Substitutions in an antibody Fv modelled against a peptidyl-prolyl isomerase

The starting design is an antibody Fv that sits against a peptidyl-prolyl cis-trans isomerase from Chloroflexota, chiefly through the third loop of its heavy chain, CDR-H3. All structures and changes in binding described here come from computation, not from measurement.

Target sequence: MDETSTPAPTGTVEGEDPITRSYEAAPEMSIDVARSYEAVIHLDAGDVRVELLPDEAPGYVNNFVFLAQNDFFDGLTFHRVVPGFVAQGGDPTGSGFGGPGYGLEEESNRLTFEPGVLSMAKSAAGVSGSQFFVTLGPAPHLNGDFTVFGRVTEGLELLEALGARNPETAEESGVVIQDIEIIEGGQS

Starting design: VH: QVQLRESGPGLVKPSQTLSLTCTVSGDSITSVRYTWNWIRQRPGRGLEWIGYIYGNVIKNYNPSLRSRIAISLETAKNQLSLRLSSVSAADTAIYYCARVRLNYRGIRIHFSVDFWGQGTLVTVSS VL: DIQMTQSPSSLSASVGDRVTITCRASHNISSSLNWYQQKPGKAPKLLIYAASNLQSGVPSRFSGSGSRTDFTLTISSLQPEDFAAYYCQQLNPRGSTFGQGTRLEIK

Here is the predicted structure of the unmutated complex.
């Protein structure tokens, strides 16, 4: 069976894990941008609550909601942590090489990188479909280059307390994301 | 101390399958930190990426060669392999195996070949 | 499909000269550009990664700059061992493309 690195394995990998970690394409829009969305990142140490910003980055929010609701992030890790800068996760391989088999079309907004904002990582292949980061300090050098699609409303200190982890050299797994729960509210 | 050594027949006849092995020492072929790549250099031409494998979970191939390539790992021997089917004179080249690492610079993810094998010449001729 | 174009294709220079080699990408690759040196009969060797970062063990006379589509490798004062071929490369999870190479020869 022939597979690719930006993997959309057709012929679904059958196995013992019920979670789909590879898709052929980004999901179609299914969120209502007029509603409120909250992501609750469940860690062993507690919860990190993130207000998602569907009117500011609809495609990014739609994708994050889709993956969370399909349990994509369950058991993944914060594989890269740079204290005072970012906590990065959402890679199914835990290494930095992985993604969900697709990338996202770039979206732009005027939001700035204050501490506690959620955004997607990039490579030369473009915006990652699943690798996200939360800022742990001001990152004004990212303004205009990356896109904020969420804000931490509670629990940033739990991410600030993560120990440094460099996936280029680390020997132990990163801190586990138990799951990411999506709470949909009324019209915003 | 990572070393990569290519081996295989130096001469292959047209329409046959080219088969190469890369033996890796000083590192595990299943390491989560690297992808394992094949790159070739045809006479009078530059370098051409063939494809990579990451553990036994991700493979990606150069679209121009994809229908003819198979890259695999033999983990018991710590080896990377390349099979290239239906070869012609245009496939005559020095074939390199290569280790690619990931580097973070800020939030951006970058990739580079940090170790190359010494290369093996494969000639496709009657 | 990202094309990488190097300029010049060959260059003659003397020991001590400052040399500049350029690489242009057909698409915005941000700073995901690597430079390699290849001596005759040898495998390539990584010099610069992510446009401007010097690989461990590479002399400081080598430097890289640029972003988006236009990139430059500079050798500030050529040494005899620097006469070689030089290649730029973009590399991402979907694949890789190299420039056609620049031969740097002694004048």
């Amino acid at each position: 069976m022939d597979e690719t690195s930006t993997p959309a394995p057709t012929g679904t990998v059958e196995g013992e894990d019920p979670i789909t970690r590879s898709y052929e394409a980004a999901p179609e829009m299914s969120i209502d941008v007029a509603r409120s969305y909250e992501a609750v990142i469940h860690l062993d140490a507690g919860d990190v609550r993130v207000e998602l910003l569907p009117d500011e980055a609809p495609g990014y929010v739609n994708n994050f909601v889709f993956l969370a609701q399909n349990d994509f992030f369950d058991g993944l890790t914060f594989h890269r942590v740079v204290p005072g800068f970012v906590a990065q996760g959402g890679d199914p391989t835990g290494s930095g090489f992985g993604g969900p088999g697709y990338g996202l079309e770039e979206e732009s907004n005027r939001l700035t990188f204050e501490p506690g904002v959620l955004s997607m990582a990039k490579s030369a292949a473009g915006v990652s479909g699943s690798q996200f980061f939360v800022t742990l300090g001001p990152a004004p050098h990212l303004n205009g280059d990356f896109t904020v699609f969420g804000r931490v409303t509670e629990g940033l200190e739990l991410l600030e307390a993560l120990g440094a982890r460099n996936p280029e050299t680390a020997e132990e797994s990163g801190v586990v994301i138990q799951d990411i729960e999506i709470i949909e509210g009324g019209q915003s | 101390q990572v070393q990569l050594r290519e081996s295989g027949p130096g001469l292959v006849k047209p329409s046959q399958t080219l088969s190469l092995t890369c033996t890796v020492s000083g590192d595990s072929i299943t390491s989560v930190r690297y992808t394992w790549n094949w790159i070739r250099q045809r006479p009078g031409r530059g370098l051409e990426w063939i494809g990579y494998i990451y553990g036994n979970v991700i493979k990606n191939y150069n679209p121009s060669l994809r229908s003819r390539i198979a890259i695999s790992l033999e983990t018991a021997k710590n080896q990377l392999s390349l099979r290239l089917s239906s070869v012609s004179a245009a496939d005559t080249a020095i074939y390199y195996c290569a280790r690619v690492r990931l580097n973070y610079r800020g939030i951006r993810i970058h990739f580079s070949v940090d170790f190359w094998g010494q290369g093996t010449l494969v000639t496709v001729s009657s | 499909d990202i094309q990488m174009t190097q300029s010049p294709s060959s260059l003659s220079a003397s020991v001590g000269d400052r040399v500049t080699i350029t690489c242009r990408a057909s698409h915005n690759i941000s700073s995901s550009l690597n430079w390699y040196q290849q001596k005759p009969g040898k495998a390539p060797k990584l010099l610069i990664y992510a446009a401007s970062n010097l690989q461990s063990g590479v002399p400081s006379r080598f430097s890289g700059s640029g972003s988006r589509t236009d990139f430059t490798l500079t050798i500030s004062s050529l040494q005899p061992e620097d006469f070689a071929a030089y290649y730029c490369q973009q590399l991402n999870p979907r694949g890789s493309t190299f420039g056609q190479g620049t031969r740097l020869e002694i004048k």

Binder residues carry H: for the heavy chain or L: for the light chain, and target residues have no prefix. Numbering is sequential along each chain and follows no antibody scheme.

In CDR-H3, H:Ile107 rests against Val86, Phe133 and Phe146, while H:Tyr104 lies along Arg80 and Pro167 and hydrogen-bonds to His79. The backbones of H:Gly106 and H:Ile109 bond to Arg80 and Lys122, respectively, and H:Arg108 forms a salt bridge with Asp145 near the like charge of Lys122. H:Thr35, H:Tyr54, H:Leu102 and H:Phe111 gather around Phe97, in a target loop. H:Arg33 bonds to the backbone of Thr169 and Ala170, and the light chain meets Ala124 and Ala125.

Each trial alters the best design so far, called the incumbent, and is compared with it.

Trial 1. Problem: What does H:Phe111Lys, in CDR-H3, do to binding? Solution: It is predicted to weaken binding greatly. The original phenylalanine lies against Phe97, whereas the lysine variant cannot be placed reliably on the target, so its contacts are unknown. A flexible, charged side chain is probably a poor substitute for a ring at this nonpolar spot. The starting design remains the incumbent.

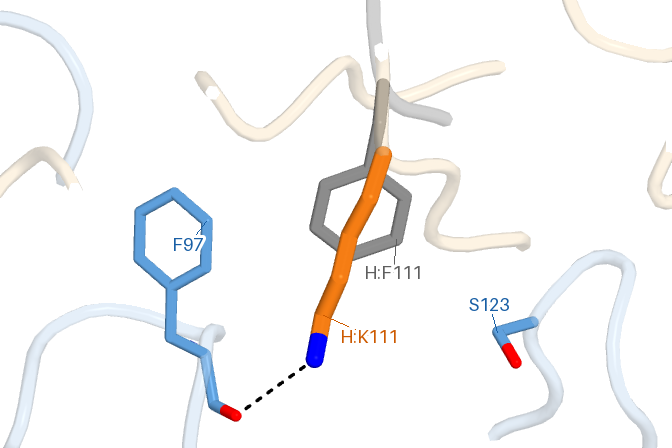
H:Phe111Lys near Phe97 and Ser123, with the old side chain in gray, the new one in orange and target residues in blue. Dashes in these pictures mark polar contacts in a single prediction; the discussion ignores those that don't recur across predictions.

Trial 2. Problem: How does the design fare with H:Tyr54Trp, a larger aromatic in CDR-H2? Solution: It is predicted to bind about as well as before, and the substitution is not kept. Tyrosine touches Thr93 and Phe97 and hydrogen-bonds to Ser95; tryptophan retains only the Thr93 contact. Either the lost interactions matter little, or the broader ring makes up for them.

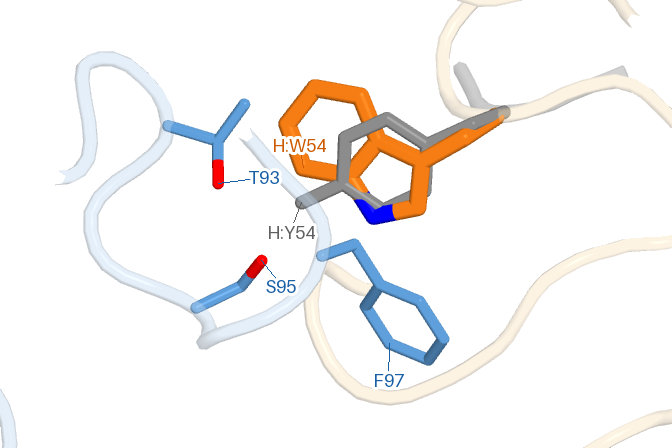
H:Tyr54Trp with Thr93, Ser95 and Phe97.

Trial 3. Problem: What follows from H:Ile109Met, which puts a longer, unbranched side chain in CDR-H3? Solution: Predicted binding is essentially unchanged. Methionine preserves the backbone-to-backbone hydrogen bond with Lys122 and reaches Ser123 and Gln131, while H:Tyr54 settles against Ser95. Extra contacts need not bring a gain, perhaps because holding a flexible chain still has its own cost. Isoleucine stays.

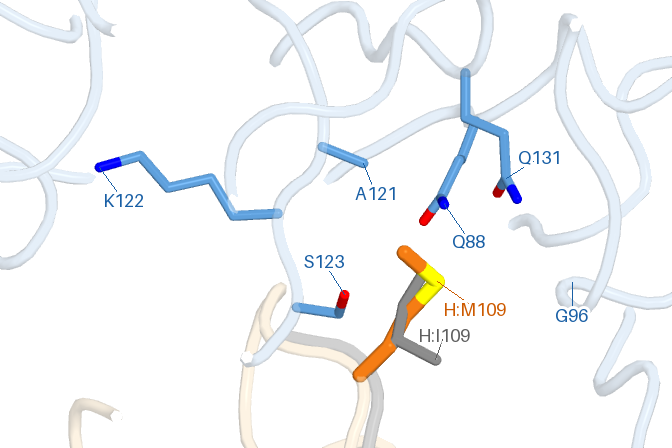
H:Ile109Met among target residues including Lys122, Ser123 and Gln131.

Trial 4. Problem: What happens when H:Asn103Phe replaces a small amide in CDR-H3 with a ring? Solution: The variant is expected to be a stronger binder and becomes the incumbent. Asparagine only grazes Glu168, but phenylalanine rests against it. Glutamate has a short hydrocarbon stem beneath its charge, which a flat ring may cover well. Elsewhere, H:Tyr52 meets Phe97, L:Ile29 meets Ala124, and H:Ile109 touches Gly96 while losing its bond to Lys122, so the benefit may not be wholly local.

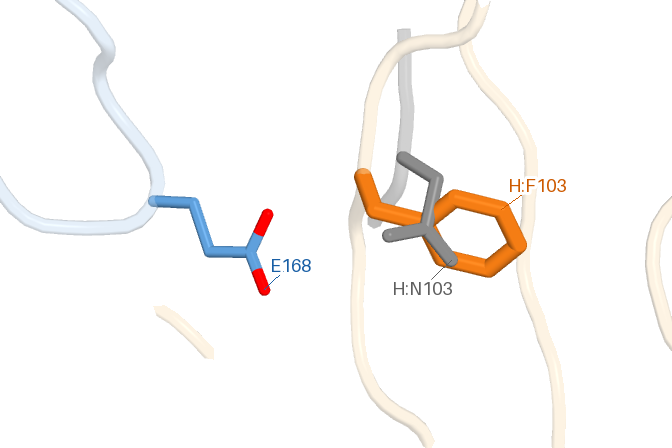
H:Asn103Phe beside Glu168.

Trial 5. Problem: What is the effect of H:Ile107Tyr, in the middle of CDR-H3? Solution: This variant is predicted to bind far more weakly. In the incumbent, isoleucine sits in a hydrophobic pocket formed by Phe85, Val86, Phe133, Leu142 and Phe146. Tyrosine loses Phe133 and touches His141 instead, which suggests that the long ring with its polar tip cannot seat in the same way. H:Ile109 trades Gly96 for its former bond to Lys122, evidently without making up the loss. Isoleucine is retained.

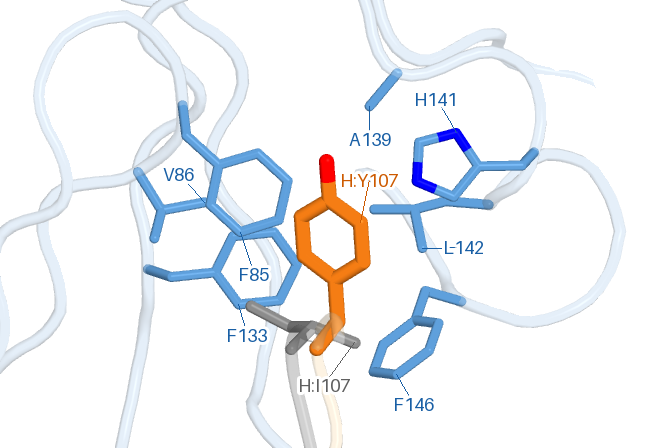
H:Ile107Tyr with Phe85, Val86, Phe133, His141, Leu142 and Phe146.

Trial 6. Problem: How does H:Leu102Met, an exchange of similarly sized hydrophobic residues in CDR-H3, compare with the incumbent? Solution: No appreciable change in binding is predicted. Both side chains lie against Phe97, and methionine also reaches Ser95. Either appears to supply enough nonpolar surface for the target's ring, and leucine stays.

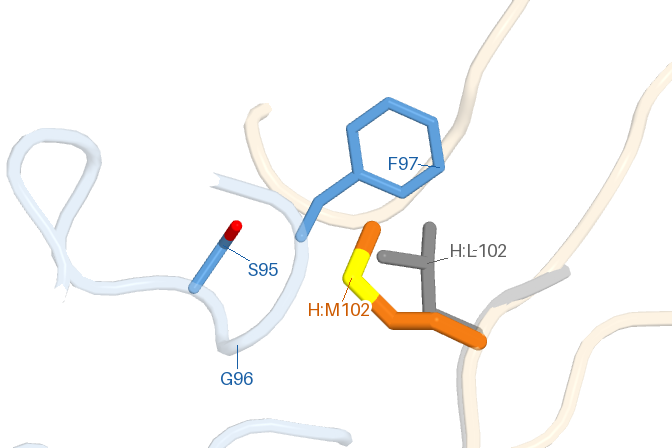
H:Leu102Met beside Ser95, Gly96 and Phe97.

Trial 7. Problem: What comes of L:Asn92Leu, which makes a CDR-L3 position nonpolar? Solution: The design is predicted to bind much worse, so asparagine is kept. Both residues touch Ala124 and Ala125, and the local contacts therefore do not explain the result. Farther away, H:Tyr52 loses Phe97 and H:Ile107 loses Phe85 and Leu142. The amide may help set the shape of the binder's loops, though that is conjecture.

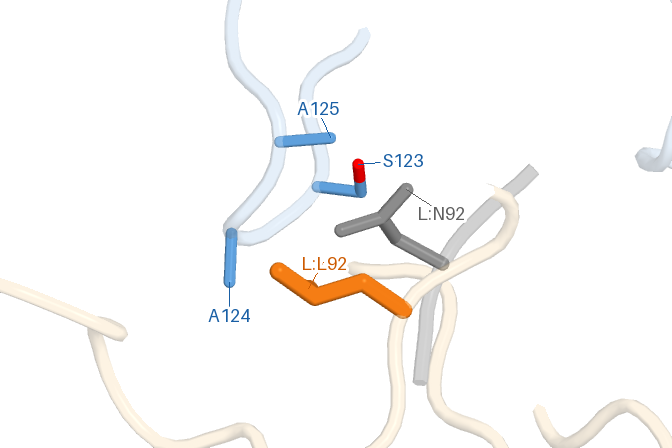
L:Asn92Leu next to Ser123, Ala124 and Ala125.

Trial 8. Problem: What results from combining H:Ile107Leu, H:Arg108Lys and H:Phe111Asp in CDR-H3 with L:Ile29Leu in CDR-L1? Solution: Together they are predicted to weaken binding severely, and none is adopted. In the incumbent, these positions respectively fill the hydrophobic pocket, pair with Asp145, and touch Phe97 and Ala124. The variant has no dependable modelled position on the target. Aspartate at H:111 is a suspect, since it puts a charge by Phe97 as trial 1 did, but the four effects cannot be separated.

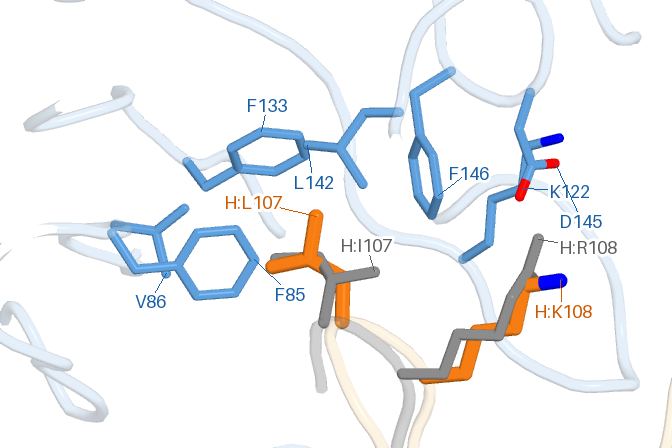
H:Ile107Leu and H:Arg108Lys, with target residues including Val86, Lys122, Phe133, Asp145 and Phe146.

Trial 9. Problem: Where does H:Phe103Met, a second change at this CDR-H3 position, leave the design? Solution: It is expected to be a weaker binder, and phenylalanine stays. Methionine still touches Glu168; elsewhere, L:Arg94 gains a hydrogen bond to the Ala125 backbone and H:Tyr52 loses Phe97. As phenylalanine outperforms both asparagine and methionine, its rigid, flat shape probably matters beyond simple hydrophobicity.

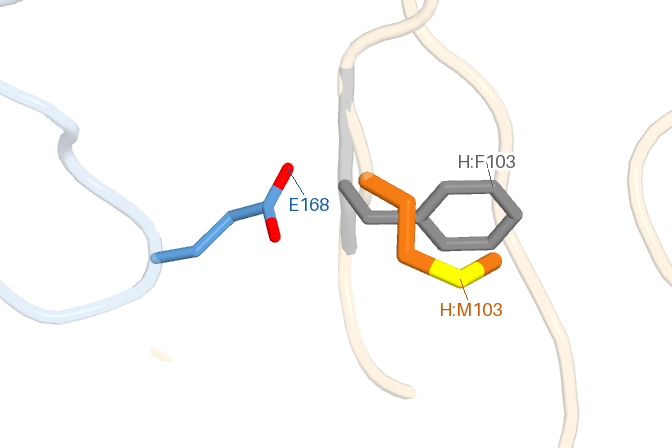
H:Phe103Met beside Glu168.

Trial 10. Problem: How do H:Thr30Ile in CDR-H1, H:Lys59Ile in CDR-H2, and H:Tyr104Lys and H:Ile107Gly in CDR-H3 act together? Solution: The variant is expected to be a far weaker binder and is set aside. Its placement is too uncertain to assign contacts. H:Thr30 and H:Lys59 have no consistent target partner in the incumbent, so suspicion falls on the other two substitutions. Glycine would leave the hydrophobic pocket empty, and lysine would bring positive charge toward Arg80, but neither is tested alone.

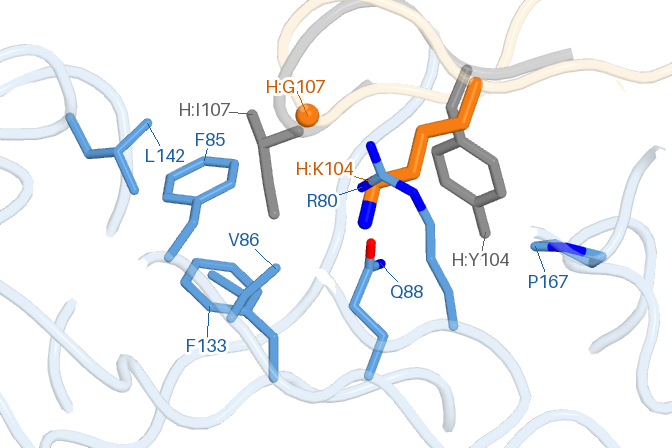
H:Tyr104Lys and H:Ile107Gly, laid onto the incumbent's pose, with target residues including Arg80, Val86, Phe133 and Pro167.

Trial 11. Problem: What does removing a hydroxyl from CDR-H3 through H:Tyr104Phe do? Solution: Binding is predicted to stay about level, and tyrosine is retained. Phenylalanine gives up the His79 hydrogen bond and the Gln88 contact, but still lies along Arg80 and Pro167, and its backbone bonds to Glu168. Meanwhile H:Val32 gains Ser95 and L:Ile29 loses Ala124. The ring seems to matter more than its hydroxyl.

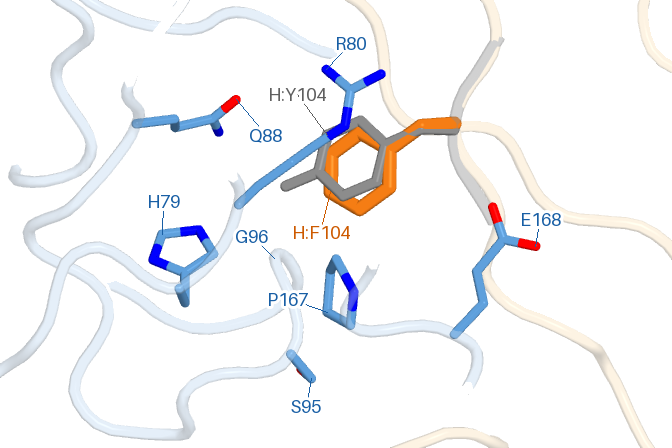
H:Tyr104Phe with target residues including His79, Arg80, Gln88, Pro167 and Glu168.

Trial 12. Problem: What is the consequence of L:Ser32Asn, a modest enlargement in CDR-L1? Solution: The design is predicted to bind much more weakly. Serine only brushes Ala124 in the incumbent, while asparagine makes fuller contact. H:Tyr52 loses Phe97, and H:Ile109 exchanges Gly96 for the bond to Lys122. These shifts do not account for so large a loss, although crowding near Ala124 is one possibility. Serine stays.

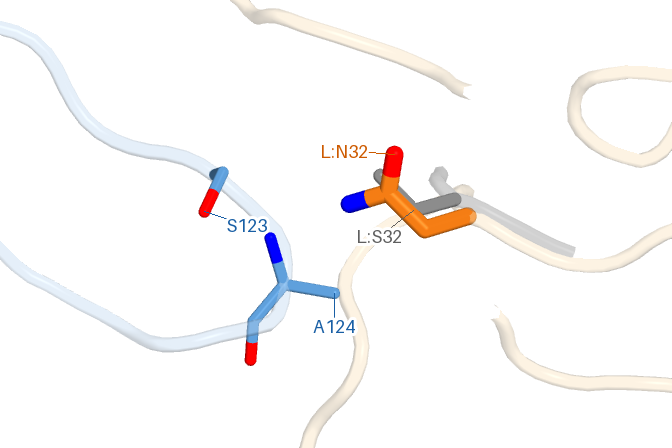
L:Ser32Asn near Ser123 and Ala124.

Trial 13. Problem: What happens when H:Arg108Phe swaps a charge in CDR-H3 for an aromatic ring? Solution: The substitution is predicted to strengthen binding and is carried forward. Arginine pairs with Asp145 and touches Phe146, but sits close to the positive Lys122. Phenylalanine instead lies along Lys122, Ser123 and Ala124. H:Ile109 regains its bond to Lys122 and meets Ala121, while H:Tyr52 loses Phe97 and H:Ile107 loses Phe85 and Leu142. Relieving the repulsion and covering this loop plausibly outweigh the lost salt bridge.

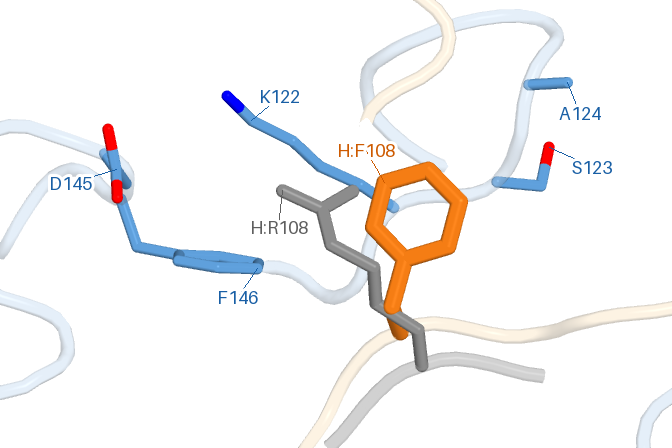
H:Arg108Phe with Lys122, Ser123, Ala124, Asp145 and Phe146.

Trial 14. Problem: What is the joint effect of H:Val32Ile and H:Thr35Ser in CDR-H1, H:Tyr54His in CDR-H2 and H:Gly106Asp in CDR-H3? Solution: This variant is predicted to bind more tightly, and all four pass into the new incumbent. At H:32, glancing contacts with Ser95 and Phe97 give way to firmer contact with Ser95 and a backbone hydrogen bond to it. H:Ser35 keeps Phe97, and H:His54 keeps Thr93 and Phe97 without tyrosine's bond to Ser95. H:Asp106 preserves the backbone bond to Arg80, touches Phe85 and His141, and hydrogen-bonds to the latter, while H:Ile109 loses Ala121. A carboxylate is a natural partner for histidine, but this trial cannot credit any one substitution.

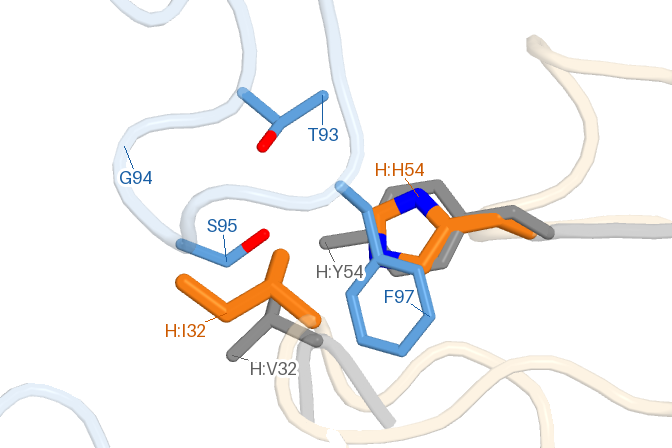
H:Tyr54His and H:Val32Ile with Thr93, Gly94, Ser95 and Phe97.

Trial 15. Problem: What does H:Ile32Val, restoring the original CDR-H1 residue, reveal? Solution: The variant is predicted to bind about equally well, so the incumbent stands. Valine makes the same contact and backbone hydrogen bond with Ser95. The extra carbon of isoleucine thus seems dispensable, and the previous gain probably comes from one or more of the other three substitutions.

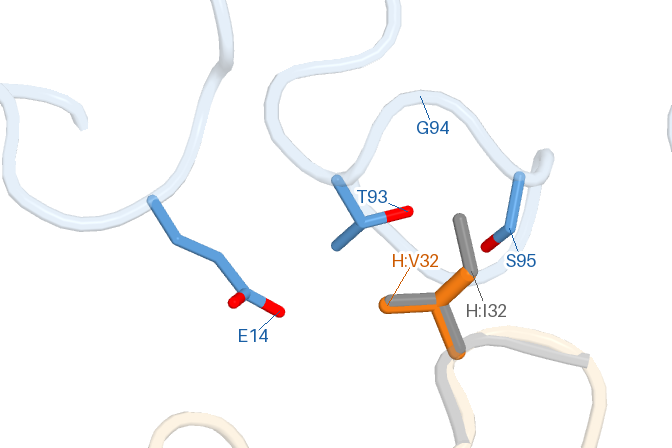
H:Ile32Val near Glu14, Thr93, Gly94 and Ser95.

The best design overall is that of trial 14, carrying H:Val32Ile, H:Thr35Ser, H:Tyr54His, H:Asn103Phe, H:Gly106Asp and H:Arg108Phe, with the light chain unchanged. It is predicted to bind far better than the starting design, and its interface is modelled with confidence.

Final design: VH: QVQLRESGPGLVKPSQTLSLTCTVSGDSITSIRYSWNWIRQRPGRGLEWIGYIHGNVIKNYNPSLRSRIAISLETAKNQLSLRLSSVSAADTAIYYCARVRLFYRDIFIHFSVDFWGQGTLVTVSS VL: DIQMTQSPSSLSASVGDRVTITCRASHNISSSLNWYQQKPGKAPKLLIYAASNLQSGVPSRFSGSGSRTDFTLTISSLQPEDFAAYYCQQLNPRGSTFGQGTRLEIK

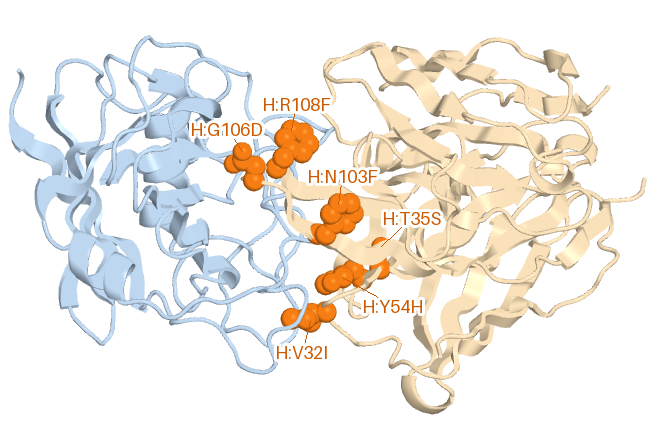
The whole final complex, with the target in pale blue, the binder in pale orange and side chains that differ from the start as orange spheres.

For this target, the predictions favor an interface carried by CDR-H3. They favor isoleucine at H:107, in the pocket of Val86, Phe133 and Phe146, and aromatic rings at H:103 against Glu168, H:104 along Arg80 and Pro167, H:108 along Lys122 to Ala124, and H:111 against Phe97. Leucine or methionine serves at H:102, and isoleucine or methionine at H:109, whose backbone pairs with Lys122. Aspartate at H:106 fits beside His141, though it is supported only in combination with H:Ser35 and H:His54. The predictions argue against tyrosine in the pocket, a charge at H:111 and arginine beside Lys122. They also favor keeping the small polar L:Ser32 and L:Asn92 near Ala124, where a larger amide at the first or a leucine at the second is expected to weaken binding sharply.